# Reshaping a minibinder for a phosphate-binding protein

The target is a phosphate ABC transporter substrate-binding protein from Gammaproteobacteria.

Target sequence: MIRELKTLLLLSVMLSSFSPLAMAEGYSVIVHPSNSAEFDKGTVERIFLSKEKTFTNGQPAVPIEIQQPSTHRDYFQETIIRKTDSQVRSYWAMLMFSGKGTPPKEVASEAEVLELISKNPNTLGYIPSDMVTANVKVVLSF

Starting minibinder: DIEDFFDDDIDDREQDIRILKIMLHQLIEILQEVKQSKDDSEEVRELIRMLEELIRMAKRAMKSDDLEKAVTEVGDKMYELSVLLRELRQ

Predicted structure:
């Protein structure tokens, strides 16, 4: 009786010790392995909107976007950018209309994001966490 | 330098209205500049017609029951026009 209660309590503690990172975070923001910059959601948002043009280490920042339609891009826009798709499109329409900027380079697939970032030191992007390889560095999960 | 485009302290409806007002003011400004150029080419006349229609769309969008859809339609047309404007400026 007491041994079984201690075993259940230990099992409960072990279950409650599961990292929220492993359960809650299906996507990763990735950069080249050489990138030493620091990241949070706000920094990623500002870089993707061209409000920041450099990483925290002073190097140029080149965001890579996924072409629509993409449920992965929708989730990124909801959680990191925190603007509706229409709001983001309107933002870029205004920047292009005024000659003040252009949207990030778009690629057709998460595999292309991974390939491009593994080869280009100043790029950043996002992919499903289960696609991450040793050729890139994870800087944020979401 | 478009730091003021979004206001993170307002809800999505207020944000969409804000965006439409910014778009409308920009469209009117560009229309005035194009008319003042006195370029009478067919390309510029078509640009003027497109700008005038887009201004009407933006004004209607501010009264729309489906504001998100209306903002998207104005934004998509404005994006198309921005590509044409860049070609004309070259």

All structures and effects on binding here are computed estimates, untested by experiment.

## 1. F5N and G75E

In the starting design, our first parent, loop residue F5 rests against target S90, Y91 and M94, while G75 in helix 3 grazes target S90 and A93. F5N with G75E is predicted to compromise affinity severely. No reliable bound pose emerges. Losing a hydrophobic ring or crowding in a charged side chain could each be responsible.

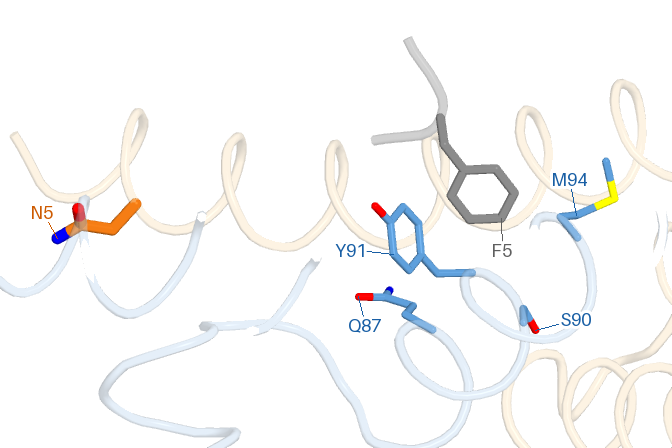
F5N overlaid on the parent's pose, with the old side chain gray, the new one orange, and target Q87, S90, Y91 and M94 blue. Throughout, dashed lines are the polar contacts of just the one model drawn; the text goes by what most predictions agree on, which may be fewer bonds.

## 2. F5Y, F6M and D16F

Alongside F5, binder F6 contacts target K83, Q87 and Y91, and D16 in helix 1 hydrogen-bonds to target Q87. Predicted affinity with F5Y, F6M and D16F declines steeply from the parent. The complex is uncertain, but altering both loop rings may spoil their fit around target Y91.

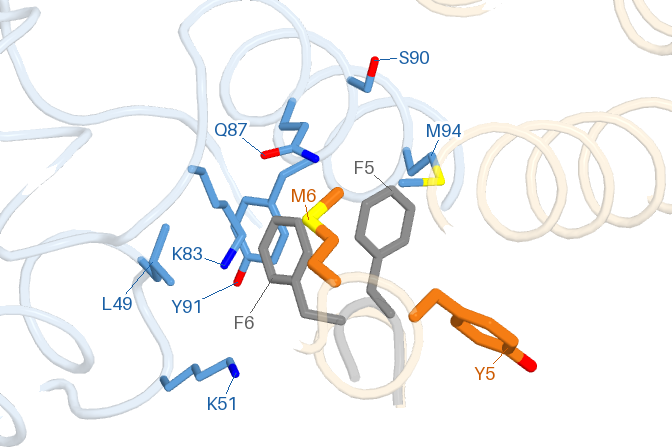
F5Y and F6M near target K83, Q87, Y91 and M94.

## 3. D16Y, E68Q and L85D

D16Y replaces the partner of target Q87. In helix 3, E68Q alters a residue skimming target T84 and S86, and L85D one touching target F97. Modeled binding is essentially unchanged. Y16 hydrogen-bonds to target T84 and lies against S86 and Q87, while binder D85 makes no lasting contact. Gains may offset losses, and the parent stays.

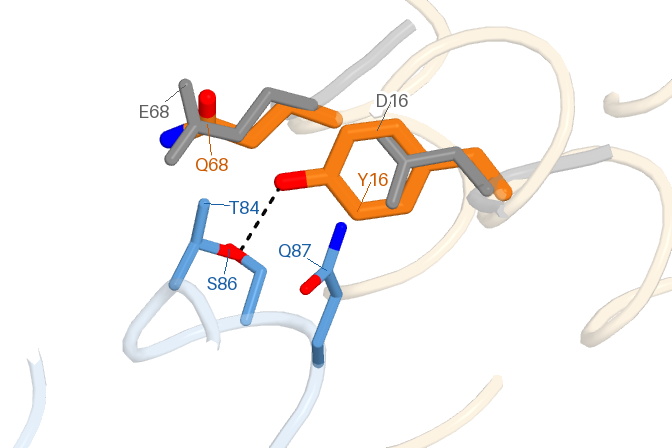
D16Y and E68Q beside target T84, S86 and Q87.

## 4. I19Q, L27R and Y79R

Binder I19 and L27 in helix 1 touch target Q87 and F97 respectively, and Y79 in helix 3 touches target M96. I19Q, L27R and Y79R are expected to weaken binding greatly. No dependable pose results, plausibly because arginine suits the greasy M96 and F97 surface poorly.

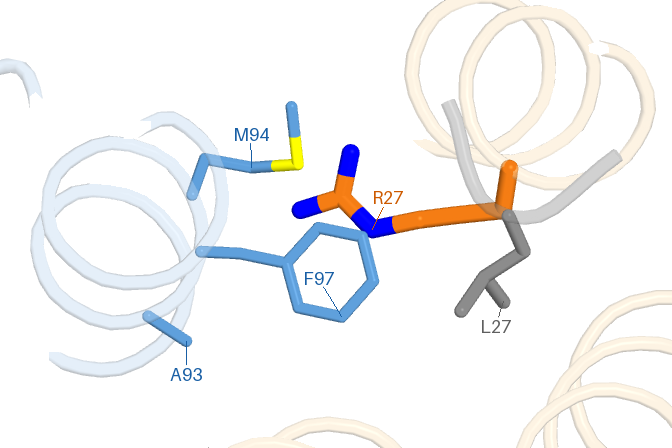
L27R overlaid on the parent's pose, near target A93, M94 and F97.

## 5. F6L and I19L

Binder F6 and I19, which both lean on target Q87, become leucine. Computed affinity falls below the parent's, and the binding geometry is unclear. Both positions remain hydrophobic, so shape or size probably matters at one or both.

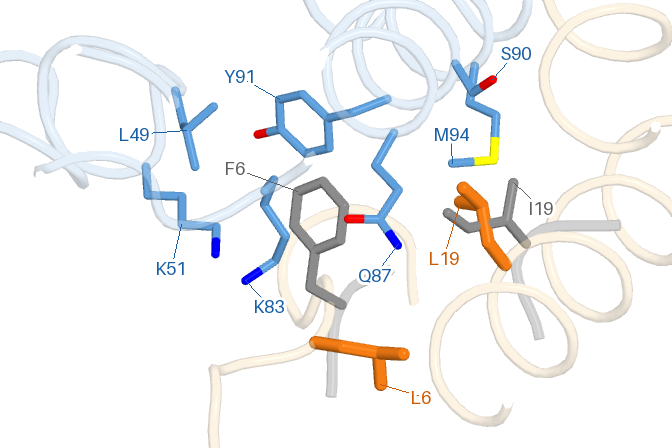
F6L and I19L with target K83, Q87, S90 and Y91.

## 6. E68L

E68L removes a binder charge at the fringe of target T84 and S86. The prediction is level with the parent, which is kept. L68 only brushes target S86, suggesting that this position is too peripheral to contribute much.

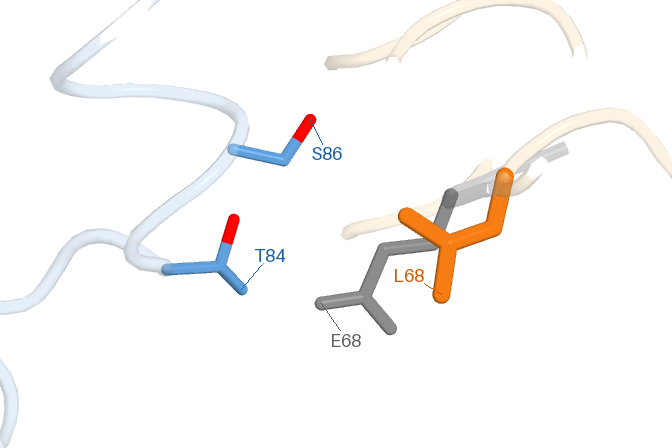
E68L beside target T84 and S86.

## 7. Q15E and D16N

In helix 1, Q15 rests on target Q87 and D16 hydrogen-bonds to it. Q15E and D16N, which shift a negative charge by one position, are predicted to reduce affinity. The pose is unresolved, though the arrangement of hydrogen-bond donors and acceptors around Q87 may matter.

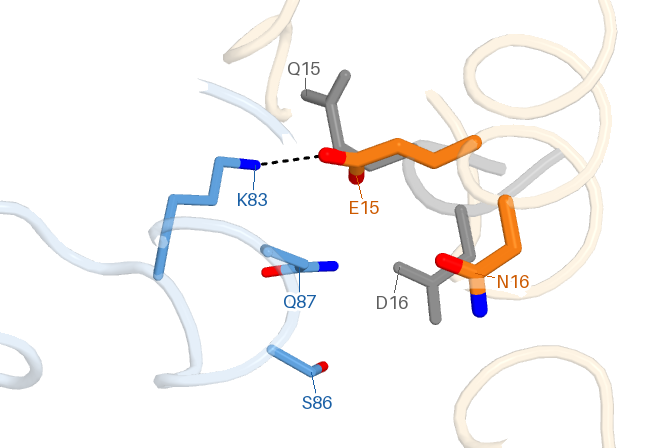
Q15E and D16N near target K83, S86 and Q87.

## 8. D12F and L51Y

D12 in helix 1 lightly touches target T84 and Q87, and L51 in helix 2 just reaches target F97. With D12F and L51Y, expected affinity declines from the parent. The binder cannot be placed reliably; the added rings may crowd the interface or its own helices.

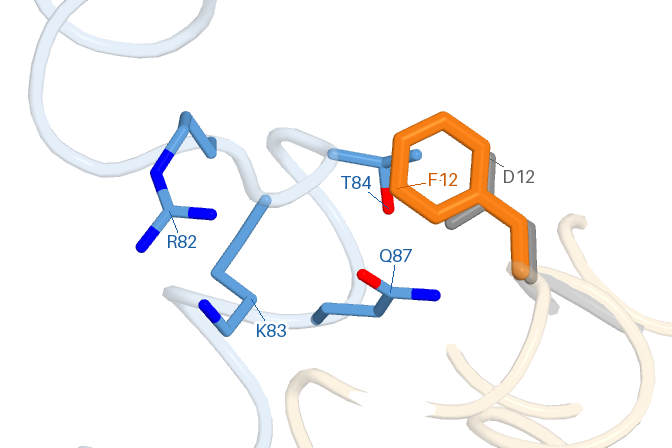
D12F near target R82, K83, T84 and Q87.

## 9. Q15F and E68T

Q15F puts a ring where the binder meets target Q87, and E68T shortens the side chain near target S86. Modeled binding is about the same, so neither is kept. F15 reaches target K83 as well as Q87. The binder's opening loop trades contacts, with D1 gaining a salt bridge to target K100 and F5 leaving target Y91, perhaps for no net benefit.

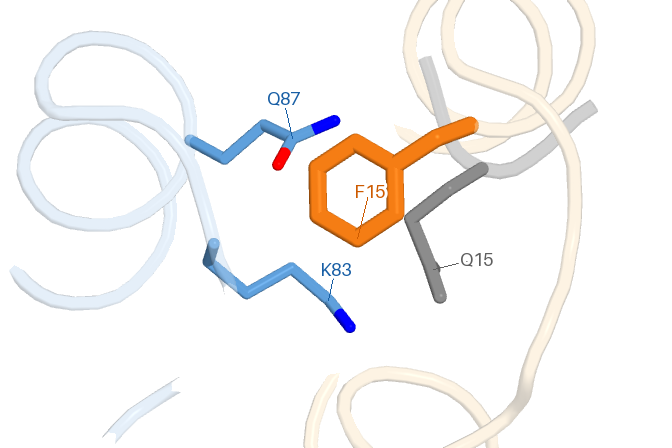
Q15F with target K83 and Q87.

## 10. E68Q and D76Y

Peripheral E68Q returns with D76Y, which replaces the helix 3 aspartate that forms a salt bridge with target R89. The pair is predicted to cut affinity sharply, leaving no trustworthy pose. Since E68Q is tolerated in variant 3, losing the charge pair is the likelier cause.

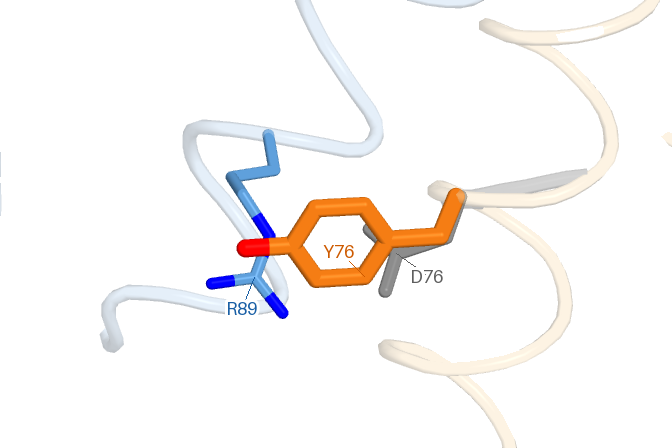
D76Y overlaid on the parent's pose, beside target R89.

## 11. F5I, Y79F and L81T

F5I trims the loop residue on target S90, Y91 and M94. In helix 3, Y79F removes a hydroxyl near target M96, and L81T shrinks a neighbor of target F97. Predicted affinity improves, and this variant becomes the parent. I5 still touches target Y91 and M94, F79 and T81 keep their partners, and binder Q26 gains a hydrogen bond to the target M94 backbone. Smaller side chains may seat better, but no single change can take the credit.

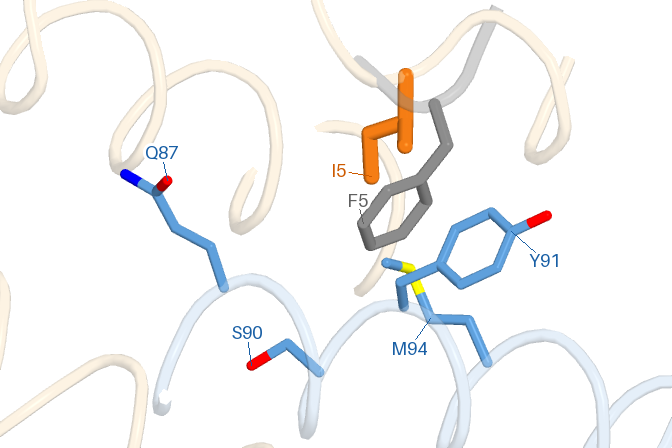
F5I with target Q87, S90, Y91 and M94.

## 12. G75S

G75S adds a small side chain where helix 3 scarcely meets target S90 and A93. The result is a computed improvement on the parent and is carried forward. S75 contacts target R89, binder V71 and F79 reach target S86 and W92 respectively, and I5 leaves target Y91. Serine probably fills a small gap, and may steady the helix better than glycine.

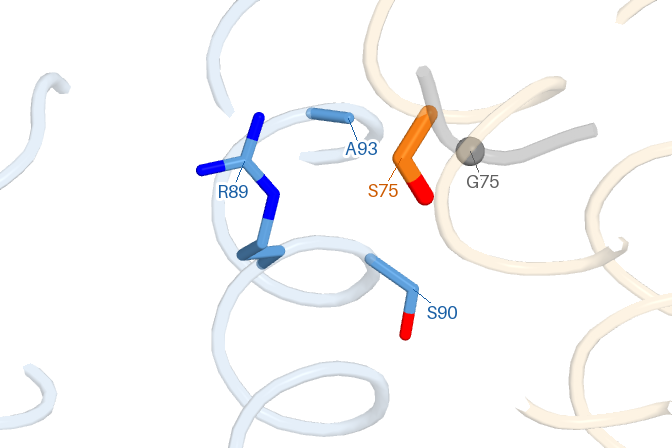
G75S beside target R89, S90 and A93.

## 13. D8G and Q26L

Loop residue D8 forms a salt bridge with target K83. Q26 in helix 1 touches target M94 and F97 and hydrogen-bonds to the M94 backbone. D8G with Q26L is predicted to boost affinity, giving a new parent. Both polar bonds disappear, L26 settles against target M94 and S98, and binder I19 gains target S90. Hydrophobic packing may outweigh the lost bonds, though a more flexible loop could also help.

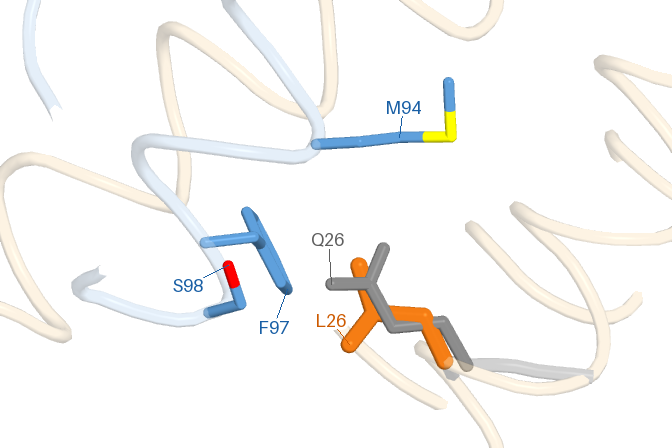
Q26L with target M94, F97 and S98.

## 14. E68L, T72L and M78I

In helix 3, E68 and T72 skim target S86, while M78 sits against target A93, M94 and F97. Expected affinity with E68L, T72L and M78I drops far below the parent's, with no convincing pose. E68L alone is neutral in variant 6, so suspicion falls on the bulkier L72 or on branched isoleucine replacing flexible methionine.

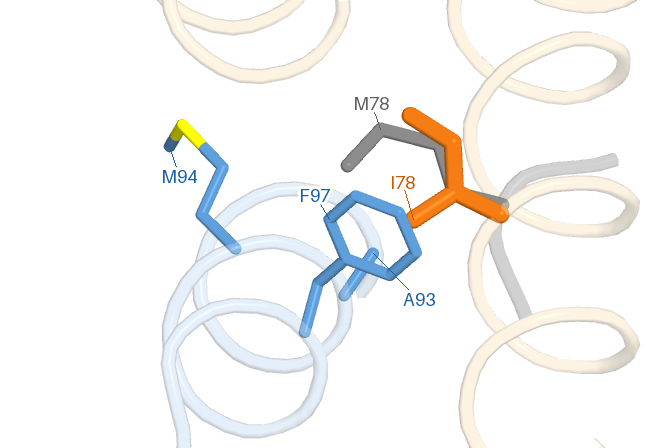
M78I near target A93, M94 and F97.

## 15. I2N, F6N and L26D

Binder I2 covers target Y91, M94 and L95; F6 covers target L49, K83, Q87 and Y91; and L26 meets target M94 and S98. The polar changes I2N, F6N and L26D bring a large regression in modeled binding. None of the new residues holds a contact, and binder I5 loses target M94, consistent with a need for hydrophobic cover here.

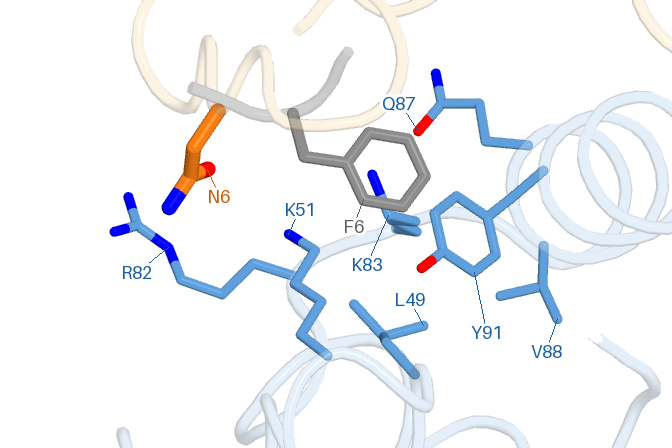
F6N among target L49, K83, Q87 and Y91.

## 16. D9M, D16S and L85F

Binder loop residue D9 grazes target R82, D16 bonds to target Q87, and L85 touches target F97. D9M, D16S and L85F are predicted to impair affinity badly. None keeps a stable contact, and binder D12 also loses its hydrogen bond to Q87. New contacts along helix 3 apparently cannot repay these losses.

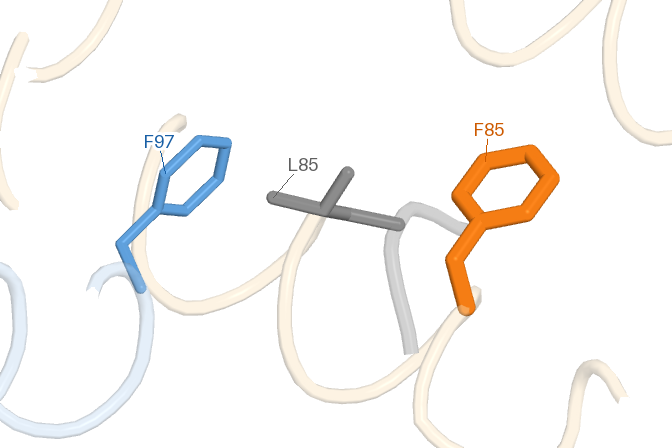
L85F beside target F97.

## 17. I19L, L51F and D76L

In this parent, I19 touches target Q87 and S90, L51 touches target F97, and D76 pairs with target R89. Computed affinity with I19L, L51F and D76L declines steeply, and the pose is uncertain. The lost salt bridge is a plausible cause, although I19L and a ring at position 51 also appear in earlier setbacks.

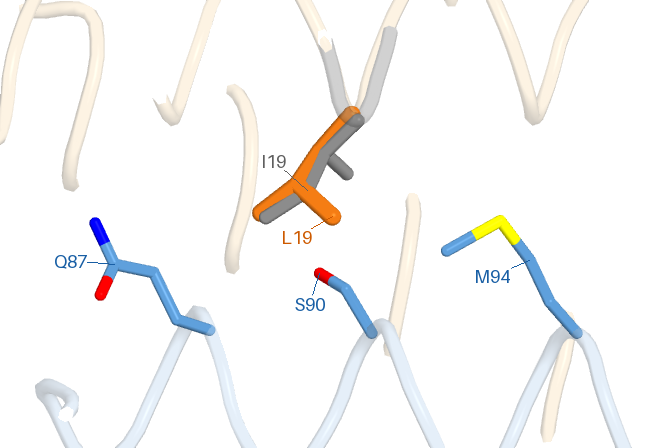
I19L near target Q87, S90 and M94.

## What the target wants

The best design is variant 13, which carries F5I, D8G, Q26L, G75S, Y79F and L81T and is predicted to bind far better than the start.

Final sequence: DIEDIFDGDIDDREQDIRILKIMLHLLIEILQEVKQSKDDSEEVRELIRMLEELIRMAKRAMKSDDLEKAVTEVSDKMFETSVLLRELRQ

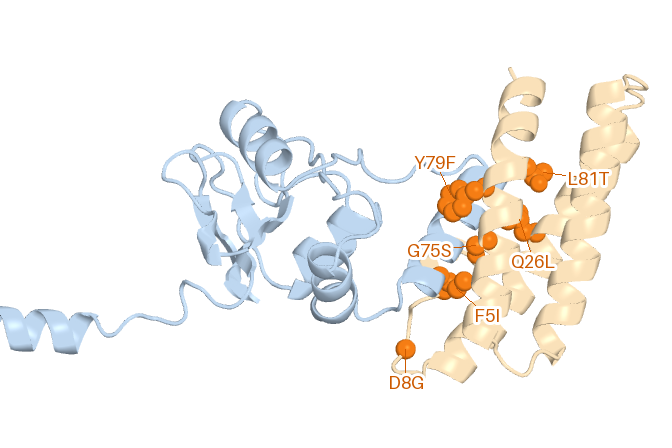
The final complex, with the target pale blue, the binder pale orange and the changed side chains as orange spheres.

The predictions favor hydrophobic cover along the target helix bearing Y91, M94, M96 and F97. Binder I2 and aromatic F6 cover Y91, while I5, I22, M23 and L26 gather at target M94. Binder L27, I30, L51, L54, M78 and L85 surround target F97, and the F79 ring lies on target W92 and M96.

They also favor a few polar residues: binder D76 opposite target R89, D12 and D16 at target Q87, and a small serine at 75, which finally rests on target S90. Binder position 68 appears permissive, and the salt bridge to target K83 dispensable. The modeled results argue against removing the charge at 76, introducing charges at 26, 27 or 79, putting asparagine at the loop's hydrophobic positions, or assuming that similar hydrophobic residues are interchangeable. These cautions come from combined changes, so each remains an inference.